The starting design is an antibody Fv modelled against a pyridoxamine 5'-phosphate oxidase N-terminal domain-containing protein from Planctomycetota.

Target: MHDSTTDVLRALLVERSVATLATLHEGRPAASMIPFAVHVSDGAPVLVTHVSSLAAHTRDMIASPEVCLLVTAAESPGQMPQSLARVSLPAVATFVPPDHPDHAPLKATYLAKFPDAADLFMLGDFSIVALTPTSARLVAGFARAHTLPPTALADALAQAHPRRPLP

Starting design: VH: EVTLKESGPALVKPTQTLTLTCTFSGFSFSRVLVSIGWIRQPPGKALEWLANIFGNGSKYYNPSLKNRLTISKDTSKNQVVLTMTNMDPVDTATYYCARLRLPGKTVWGQGTMVTVSS VL: DIQMTQSPSSLSASVGDRVTITCLASEDILHNLAWYQQKPGKAPKLLIYAARVLQSGVPSRFSGSGSGTDYTLTISSLQPEDFATYYCQQYYSRIHTFGGGTKVEIK

Backbone model:
């Protein structure tokens, strides 16, 4: 994967805060918006969202765990629409209950990006959902489309996490 | 490539303590979202989960066996160790280690047969 | 903990048959379910995870369905290599439980 492709993918996944979520609603396509954060623990990325039981997309994911996310760059005035950077992520949704060991680190990842969402975790009708990509379709610019395995996401995100000094 | 391999004695006498080692490679076990578990299978019988350890060190045991089981990890050696006390002939089984991570993918070792007899 | 009741315990079938195997969970496991195939003397092999998602390299004649507490493995056209024992496993809770297995035998 080229360095410029890696930079675009990293910017979409790290710097953007919302994704379009495609679900199956009673067997038909539906789309909604979710906030997301990216968790990387062993080179396998997982996108984390926090969803209300009242939302249709939550019930959709309970009924069918196969989803797709679309993350787009911000639009600029005068930009050709086909040049807008974006990544489409087919994914598997996994609900992670509060007493599961994976819950706390996923919650921590989400709250690091969205600290103002802390109060929502006090509500009993919200759930952590891990969205595990199975592939990626990146359009880095006009006519620059790539179909990538999930390992390419991990590689891009590894470059985005420089070594930190220990406390 | 992810691999796991079980090692330990093939024969154990009743009342002895069994120690099994799972040696793994091809992944990091220092973080979350991954666990290594032990599963056994008596000859001709169903799979039975024994214990898990997660990358953060959290440990969980089959409630019916918890007073006999201890699971631990040594990340410097890429190993997870299970001990099972007071072995009995009914504990004769093939013992497997396996890695599980989100969204439910697993990789299994080949298993090791342990016979408990005098 | 979450109990998994698998049925039938065994079945006989011919090559080309459609085979279904069911698992009932004692509580909602939200698609946190895997299906395994096991042949004598071998470790279990992952077929399906997240109740519905086919593992890489597994033939498309295998499929998973269901939700809530009720889950099904289907083999659309049984092949000679599919005679094996099949297990479901829930991983929703931190205690991972297996179904009792279904032995699929040649008729």
């Amino acid at each position: 994967m080229h360095d410029s492709t890696t930079d675009v993918l990293r910017a979409l996944l790290v710097e953007r805060s919302v994704a379009t979520l495609a679900t199956l609603h009673e067997g038909r396509p539906a789309a909604s918006m979710i906030p997301f954060a990216v968790h990387v623990s062993d080179g396998a990325p997982v996108l984390v969202t926090h969803v209300s039981s009242l939302a249709a997309h939550t019930r959709d994911m309970i009924a069918s765990p196969e989803v797709c996310l679309l993350v787009t760059a911000a639009e600029s005035p005068g930009q050709m629409p086909q040049s807008l950077a974006r990544v489409s992520l087919p994914a598997v949704a996994t609900f992670v209950p509060p007493d599961h060991p994976d819950h706390a680190p996923l919650k921590a990842t989400y709250l690091a990006k969205f600290p103002d969402a802390a109060d929502l975790f006090m509500l009993g009708d919200f759930s952590i959902v891990a969205l595990t990509p199975t592939s990626a379709r990146l359009v880095a610019g006009f006519a620059r489309a790539h179909t990538l395995p999930p390992t390419a996401l991990a590689d891009a995100l590894a470059q985005a996490h420089p070594r930190r000094p220990l406390p | 490539e992810v691999t796991l391999k079980e090692s330990g004695p093939a024969l154990v006498k009743p009342t002895q303590t069994l120690t099994l080692t799972c040696t793994f490679s091809g992944f990091s076990f220092s973080r979350v979202l991954v666990s290594i578990g032990w599963i056994r299978q008596p000859p001709g019988k169903a799979l039975e989960w024994l214990a898990n350890i997660f990358g953060n060190g959290s440990k969980y045991y089959n409630p019916s066996l918890k007073n006999r089981l201890t699971i631990s990890k040594d990340t410097s050696k890429n190993q997870v160790v299970l001990t099972m006390t007071n072995m009995d002939p009914v504990d004769t089984a093939t013992y497997y280690c396996a890695r599980l991570r989100l969204p439910g993918k697993t990789v299994w070792g080949q298993g090791t047969m342990v016979t408990v007899s005098s | 903990d979450i109990q998994m009741t698998q049925s039938p315990s065994s079945l006989s079938a011919s090559v080309g048959d459609r085979v279904t195997i069911t698992c009932l969970a004692s509580e909602d496991i939200l698609h946190n379910l895997a299906w395994y195939q096991q042949k004598p003397g071998k470790a279990p092999k992952l077929l399906i995870y997240a109740a519905r998602v086919l593992q890489s390299g597994v033939p498309s004649r295998f499929s998973g369905s269901g939700s809530g507490t009720d889950y099904t493995l289907t083999i659309s056209s049984l092949q000679p290599e599919d005679f094996a024992t099949y297990y479901c496993q829930q991983y929703y809770s931190r205690i991972h439980t297996f179904g009792g297995g279904t032995k699929v035998e040649i008729k």

Numbering is sequential along each chain. Antibody residues are marked heavy or light, and all others belong to the target. Heavy L33 nestles among H39, V46, D102 and L106, while heavy F54, S58 and Y60 gather around the P101 loop. Heavy R101 forms a salt bridge with D42, and heavy L102 and P103 lie against target strands. The light chain covers the region from I62 to E66 and reaches V92, F95, P97 and D99.

All structures and outcomes here are model predictions, not experimental results. Each design is built on and compared with the running best, and its mutations carry forward only if it takes that place.

Problem: What does heavy F54M + L102N, in CDR-H2 and CDR-H3, do to the starting design?

Solution: It is predicted to weaken binding greatly, and no reliable pose emerges. Heavy F54 originally rests on H100 and P101, and heavy L102 on T94. Losing the ring or making the leucine site polar could each undermine that packing.

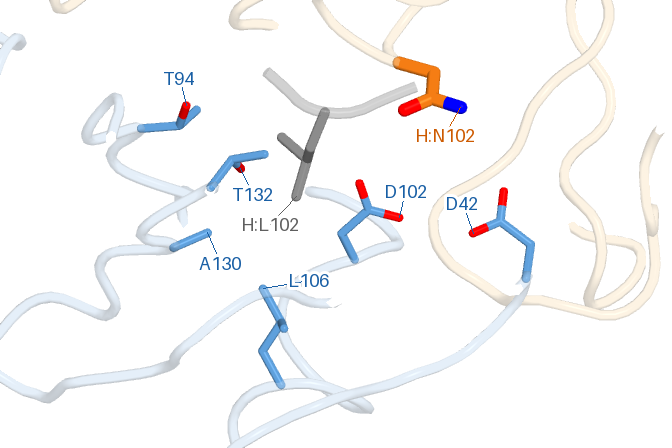
Heavy L102N overlaid on the starting pose near T94, D102 and A130, with the old side chain gray, the new one orange and target residues blue. These views use one predicted model apiece and draw its polar contacts as dashes; the text goes by what most predictions agree on, which may be fewer bonds.

Problem: How does heavy V32H + F54Y fare?

Solution: Predicted affinity is about the same. In CDR-H1, heavy H32 keeps the valine's contacts with S41 and P105 and adds a hydrogen bond to H39, though heavy R31 leaves S41. Heavy Y54 packs much as phenylalanine does.

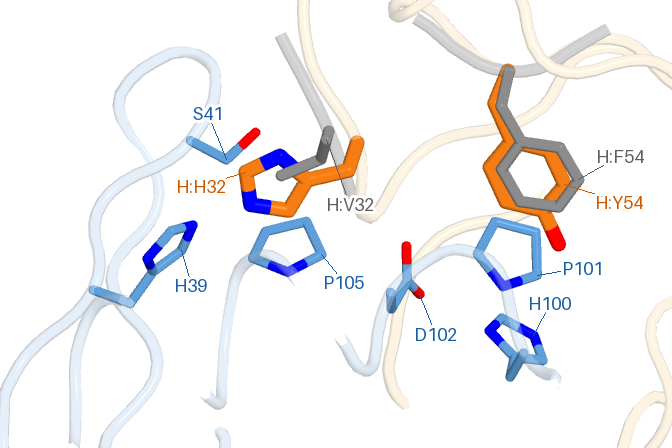
Heavy V32H + F54Y beside H39, S41, H100 and P101.

Problem: What follows from heavy L33R + L102N?

Solution: This design is expected to be a far weaker binder and cannot be placed with confidence. Arginine brings a charge to where heavy L33 meets the nonpolar V46 and L106, plausibly a poor match. Heavy L102N also appears in the first design, however, and may account for much of the loss.

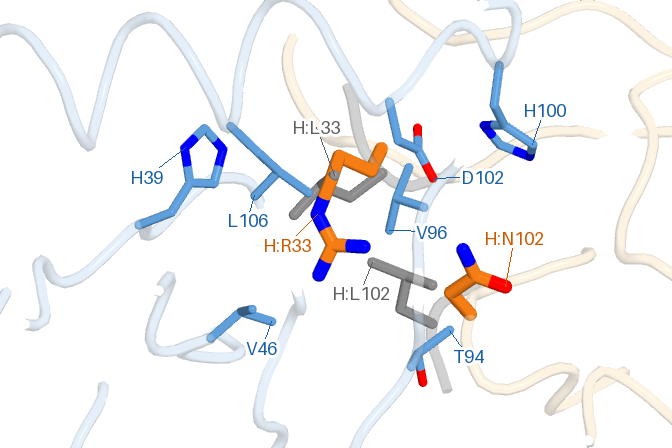
Heavy L33R + L102N overlaid on the starting pose near V46, T94 and L106.

Problem: What is the effect of heavy R31S + Y60R?

Solution: It is predicted to destabilize the complex severely. Heavy S31 replaces packing on S41 with hydrogen bonds to S41 and D42, but heavy R60 loses the tyrosine's hold on P101. Heavy V32 and L33 also lose backbone hydrogen bonds, suggesting that CDR-H1 shifts toward D42 at a cost.

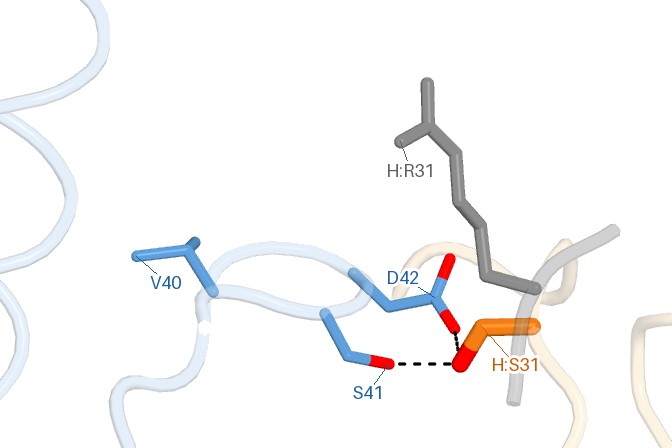
Heavy R31S beside V40, S41 and D42.

Problem: How does heavy S58L + R101K compare?

Solution: It underperforms in silico. Heavy L58 still touches P101, but heavy K101 trades the D42 salt bridge for a hydrogen bond to that residue's backbone. Heavy V32 and L33 again lose backbone bonds. Arginine's forked tip may suit the carboxylate better than lysine's amine does.

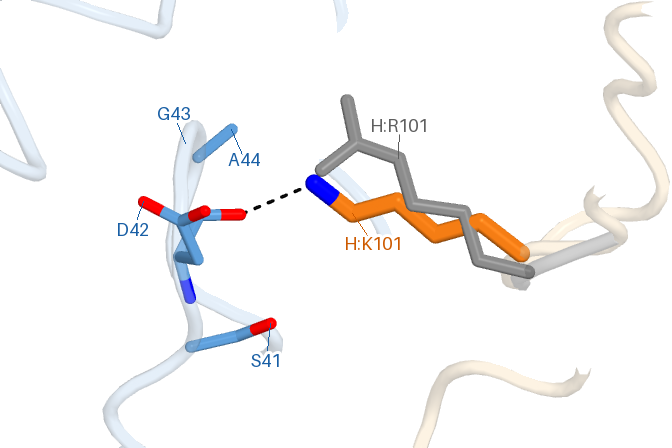
Heavy R101K beside the stretch from S41 to A44.

Problem: What happens with heavy R31A + F54Y?

Solution: The pair is expected to enhance affinity and becomes the running best. Heavy A31 still meets S41, heavy Y54 still meets H100 and P101, and light R52 gains a hydrogen bond to S64. Shedding a flexible arginine may lower the cost of ordering the loop, although neither mutation is tested alone.

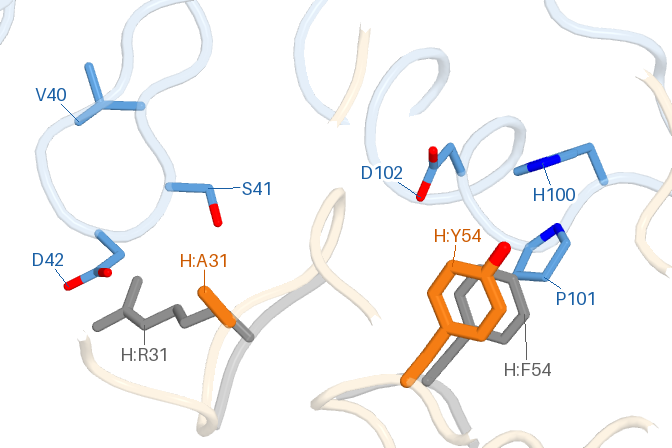
Heavy R31A + F54Y near S41, D42, H100 and P101.

Problem: What does light N32D + S93D, in CDR-L1 and CDR-L3, do?

Solution: Modelled binding is essentially unchanged. Light N32 only grazes T94 and F95, as light S93 does H100, and neither aspartate finds a lasting partner. There is probably little here to lose.

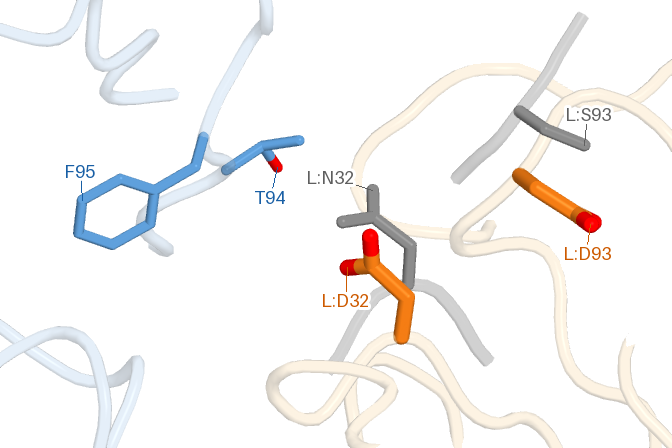
Light N32D + S93D with T94 and F95.

Problem: How does heavy I36V + light V53I perform?

Solution: It is about level with the running best in silico. Heavy position 36 makes no stable target contact either way. In CDR-L2, light I53 keeps V92 and also reaches E66, so a slightly larger nonpolar side chain appears tolerated.

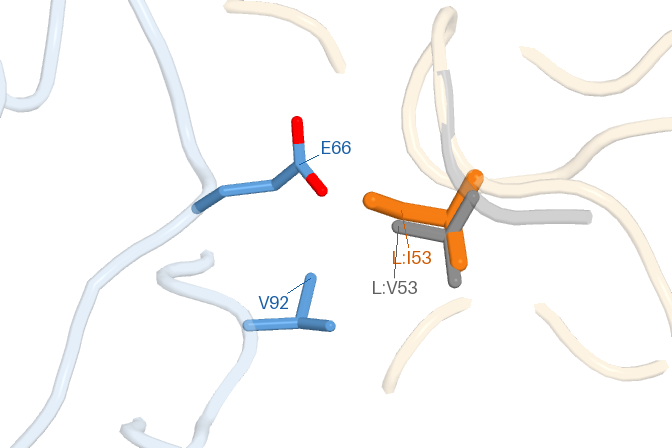
Light V53I beside E66 and V92.

Problem: What comes of heavy S28K + light V53N?

Solution: The mutations are expected to reduce affinity. Heavy K28 keeps the serine's contacts with D42, whereas light N53 gives up V92 and hydrogen bonds to E66. That polar contact may not repay the lost nonpolar packing.

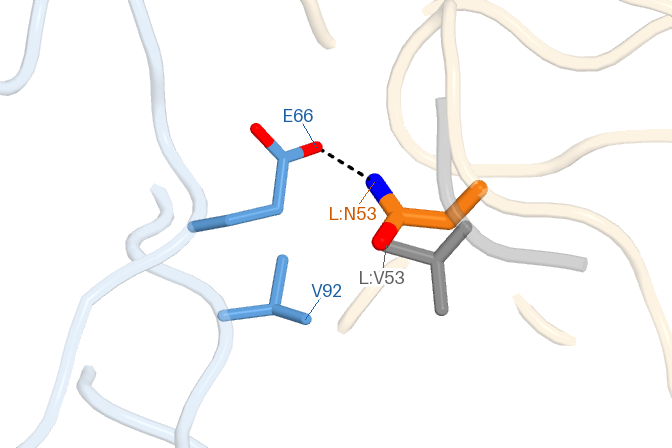
Light V53N beside E66 and V92.

Problem: How does light H31D + S93L affect the complex?

Solution: Binding is predicted to weaken sharply, with no dependable pose. Light H31 normally bonds to the I62 backbone and lies against A63 and P65, while light S93 hardly engages. Aspartate cannot ordinarily donate a side-chain hydrogen bond, and its charge may sit badly by the carbonyls at this helix end.

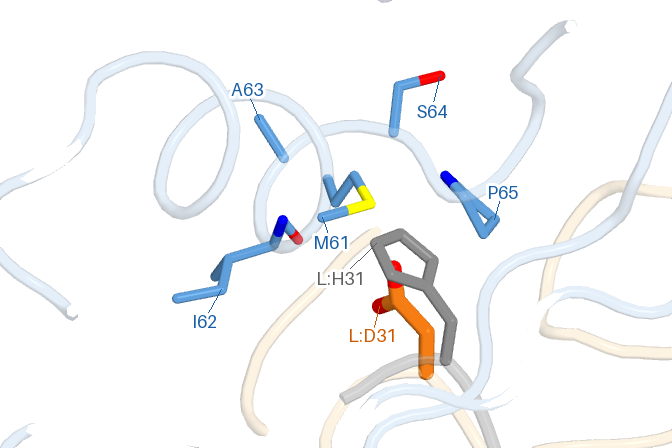
Light H31D overlaid on the earlier pose near I62, A63 and P65.

Problem: What about light A50W + R52M, both in CDR-L2?

Solution: A much weaker binder is expected, and its placement is uncertain. Light A50 just brushes P65 and V92, where tryptophan may not fit. Methionine also lacks the polar tip of light R52, a residue that hydrogen bonds to S64 and the A63 backbone. Either could be responsible.

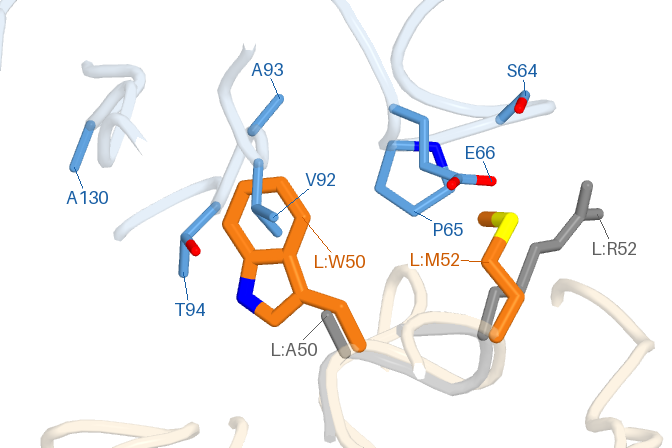
Light A50W + R52M overlaid on the earlier pose near S64, P65 and V92.

Problem: What results from heavy P103N + light V53Q?

Solution: The pair is predicted to destabilize the complex. Heavy P103 sits against V92 and T132, but asparagine merely skims T132. Light Q53 keeps V92 and bonds to E66, while light R94 loses its salt bridge to D99 and heavy Y54 leaves H100. These losses apparently outweigh the new bond.

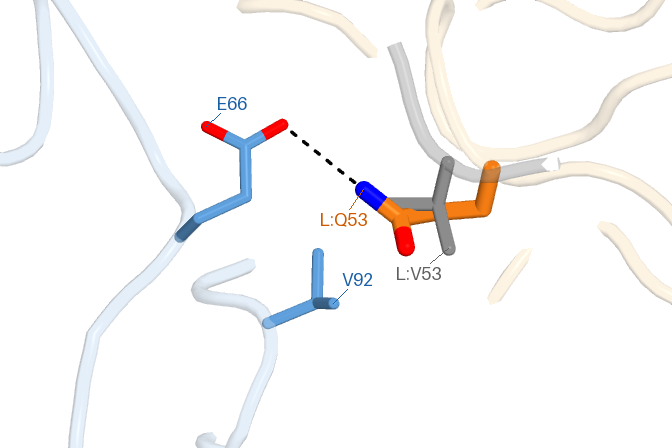
Light V53Q beside E66 and V92.

Problem: How does heavy Y54L + light N32H fare?

Solution: It underperforms badly in silico. Light H32 engages T94 and hydrogen bonds to H100, but heavy L54 loses H100 and P101, and heavy Y60 also leaves P101. Together with the heavy F54M design, this suggests that the loop prefers an aromatic partner.

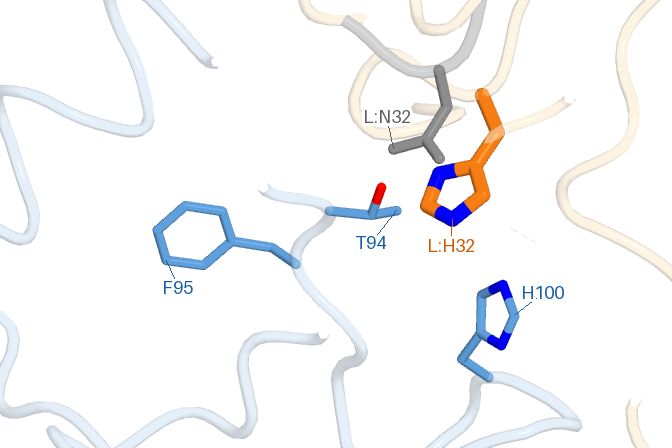
Light N32H beside T94, F95 and H100.

Problem: What is the effect of heavy V32S + Y54W?

Solution: It is predicted to strengthen binding and becomes the running best. Heavy S32 turns packing on H39 into a hydrogen bond while keeping S41 and P105. Heavy W54 stays against H100 and P101 and adds a hydrogen bond to D102, as an indole can both pack and donate. Either mutation may contribute.

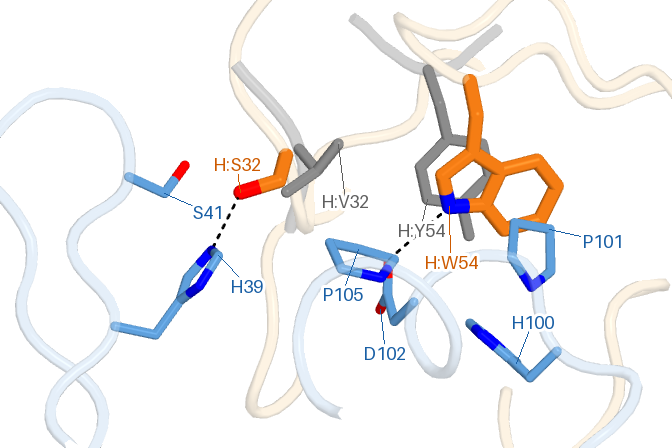
Heavy V32S + Y54W beside H39, H100, P101 and D102.

Problem: How does heavy I36V + light R52Q compare?

Solution: Expected affinity hardly moves. Heavy V36 stays out of contact. Light Q52 loses the bond to the A63 backbone but keeps S64 and P65 and bonds to E66, apparently an even exchange.

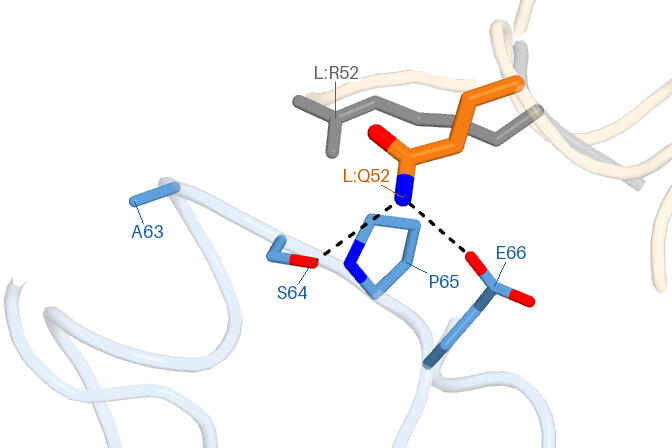
Light R52Q beside A63, S64, P65 and E66.

Problem: What happens with light R52Y + S93Y?

Solution: This design is expected to be a weaker binder. Light Y52 rests on P65 without the arginine's hydrogen bonds, and light Y93 only grazes D99 instead of H100. The missing polar contacts are a plausible cause.

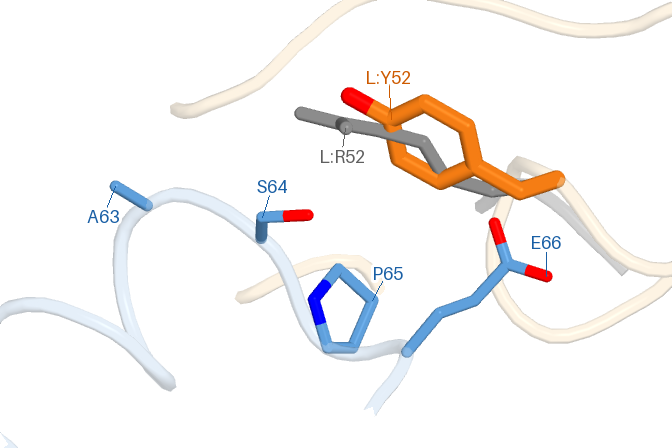
Light R52Y beside A63, S64, P65 and E66.

Problem: What does light L30Y + R52Q do?

Solution: It outperforms the running best in silico and replaces it. Light Y30 meets I62 and F95 as leucine does, light Q52 touches P65 and bonds to E66, and light Y92 gains contact with F95. Since the earlier design with light R52Q is neutral, the broader tyrosine surface may be what helps, though it is not tested alone.

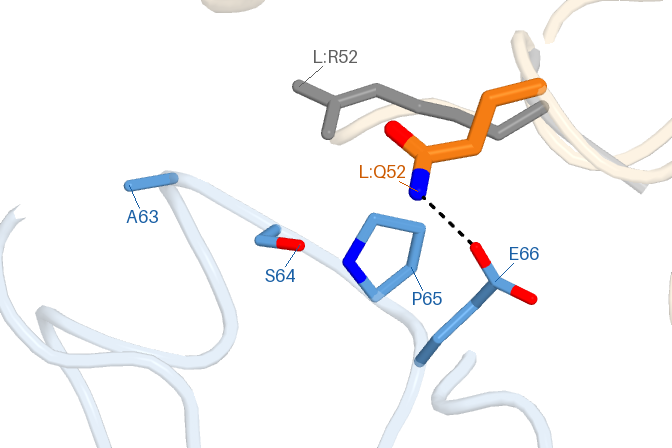
Light R52Q with A63, S64, P65 and E66.

The overall best design carries heavy R31A + V32S + F54W and light L30Y + R52Q. It is expected to be a far stronger binder than the start, and its interface is predicted with confidence.

Final design: VH: EVTLKESGPALVKPTQTLTLTCTFSGFSFSASLVSIGWIRQPPGKALEWLANIWGNGSKYYNPSLKNRLTISKDTSKNQVVLTMTNMDPVDTATYYCARLRLPGKTVWGQGTMVTVSS VL: DIQMTQSPSSLSASVGDRVTITCLASEDIYHNLAWYQQKPGKAPKLLIYAAQVLQSGVPSRFSGSGSGTDYTLTISSLQPEDFATYYCQQYYSRIHTFGGGTKVEIK

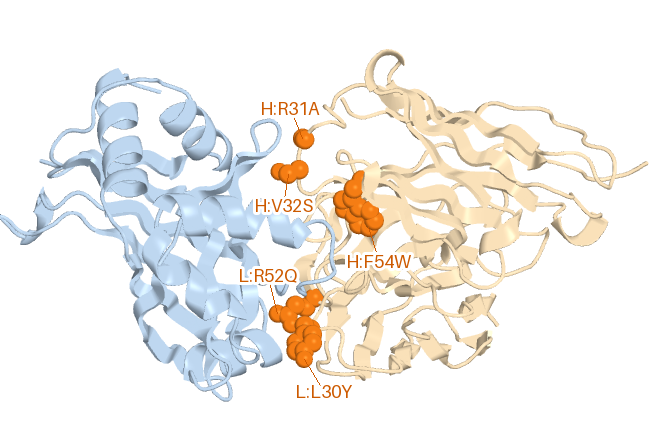
The final complex, with the target pale blue, the antibody pale orange and side chains that differ from the start as orange spheres.

Because the mutations come in pairs, the preferences of single positions remain inferences. On the heavy chain, the predictions favor aromatics against H100 and P101, with tryptophan at 54, which also bonds to D102, and tyrosine at 60. They favor alanine at heavy 31 and serine at heavy 32 beside S41 and H39. They also favor keeping heavy L33 against V46 and L106, heavy R101 paired with D42, and nonpolar heavy L102 and P103 on the strands.

On the light chain, the predictions favor tyrosine at 30 against I62 and F95, histidine at 31 by the helix end, arginine or glutamine at 52 for hydrogen bonding, and valine or isoleucine at 53 against V92. They disfavor designs that remove the heavy CDR-H2 aromatics, put polar side chains at heavy 33, 102 or 103 or light 53, or place an acid at light 31 or a large ring at light 50 or 52. New hydrogen bonds appear most useful when the existing packing survives.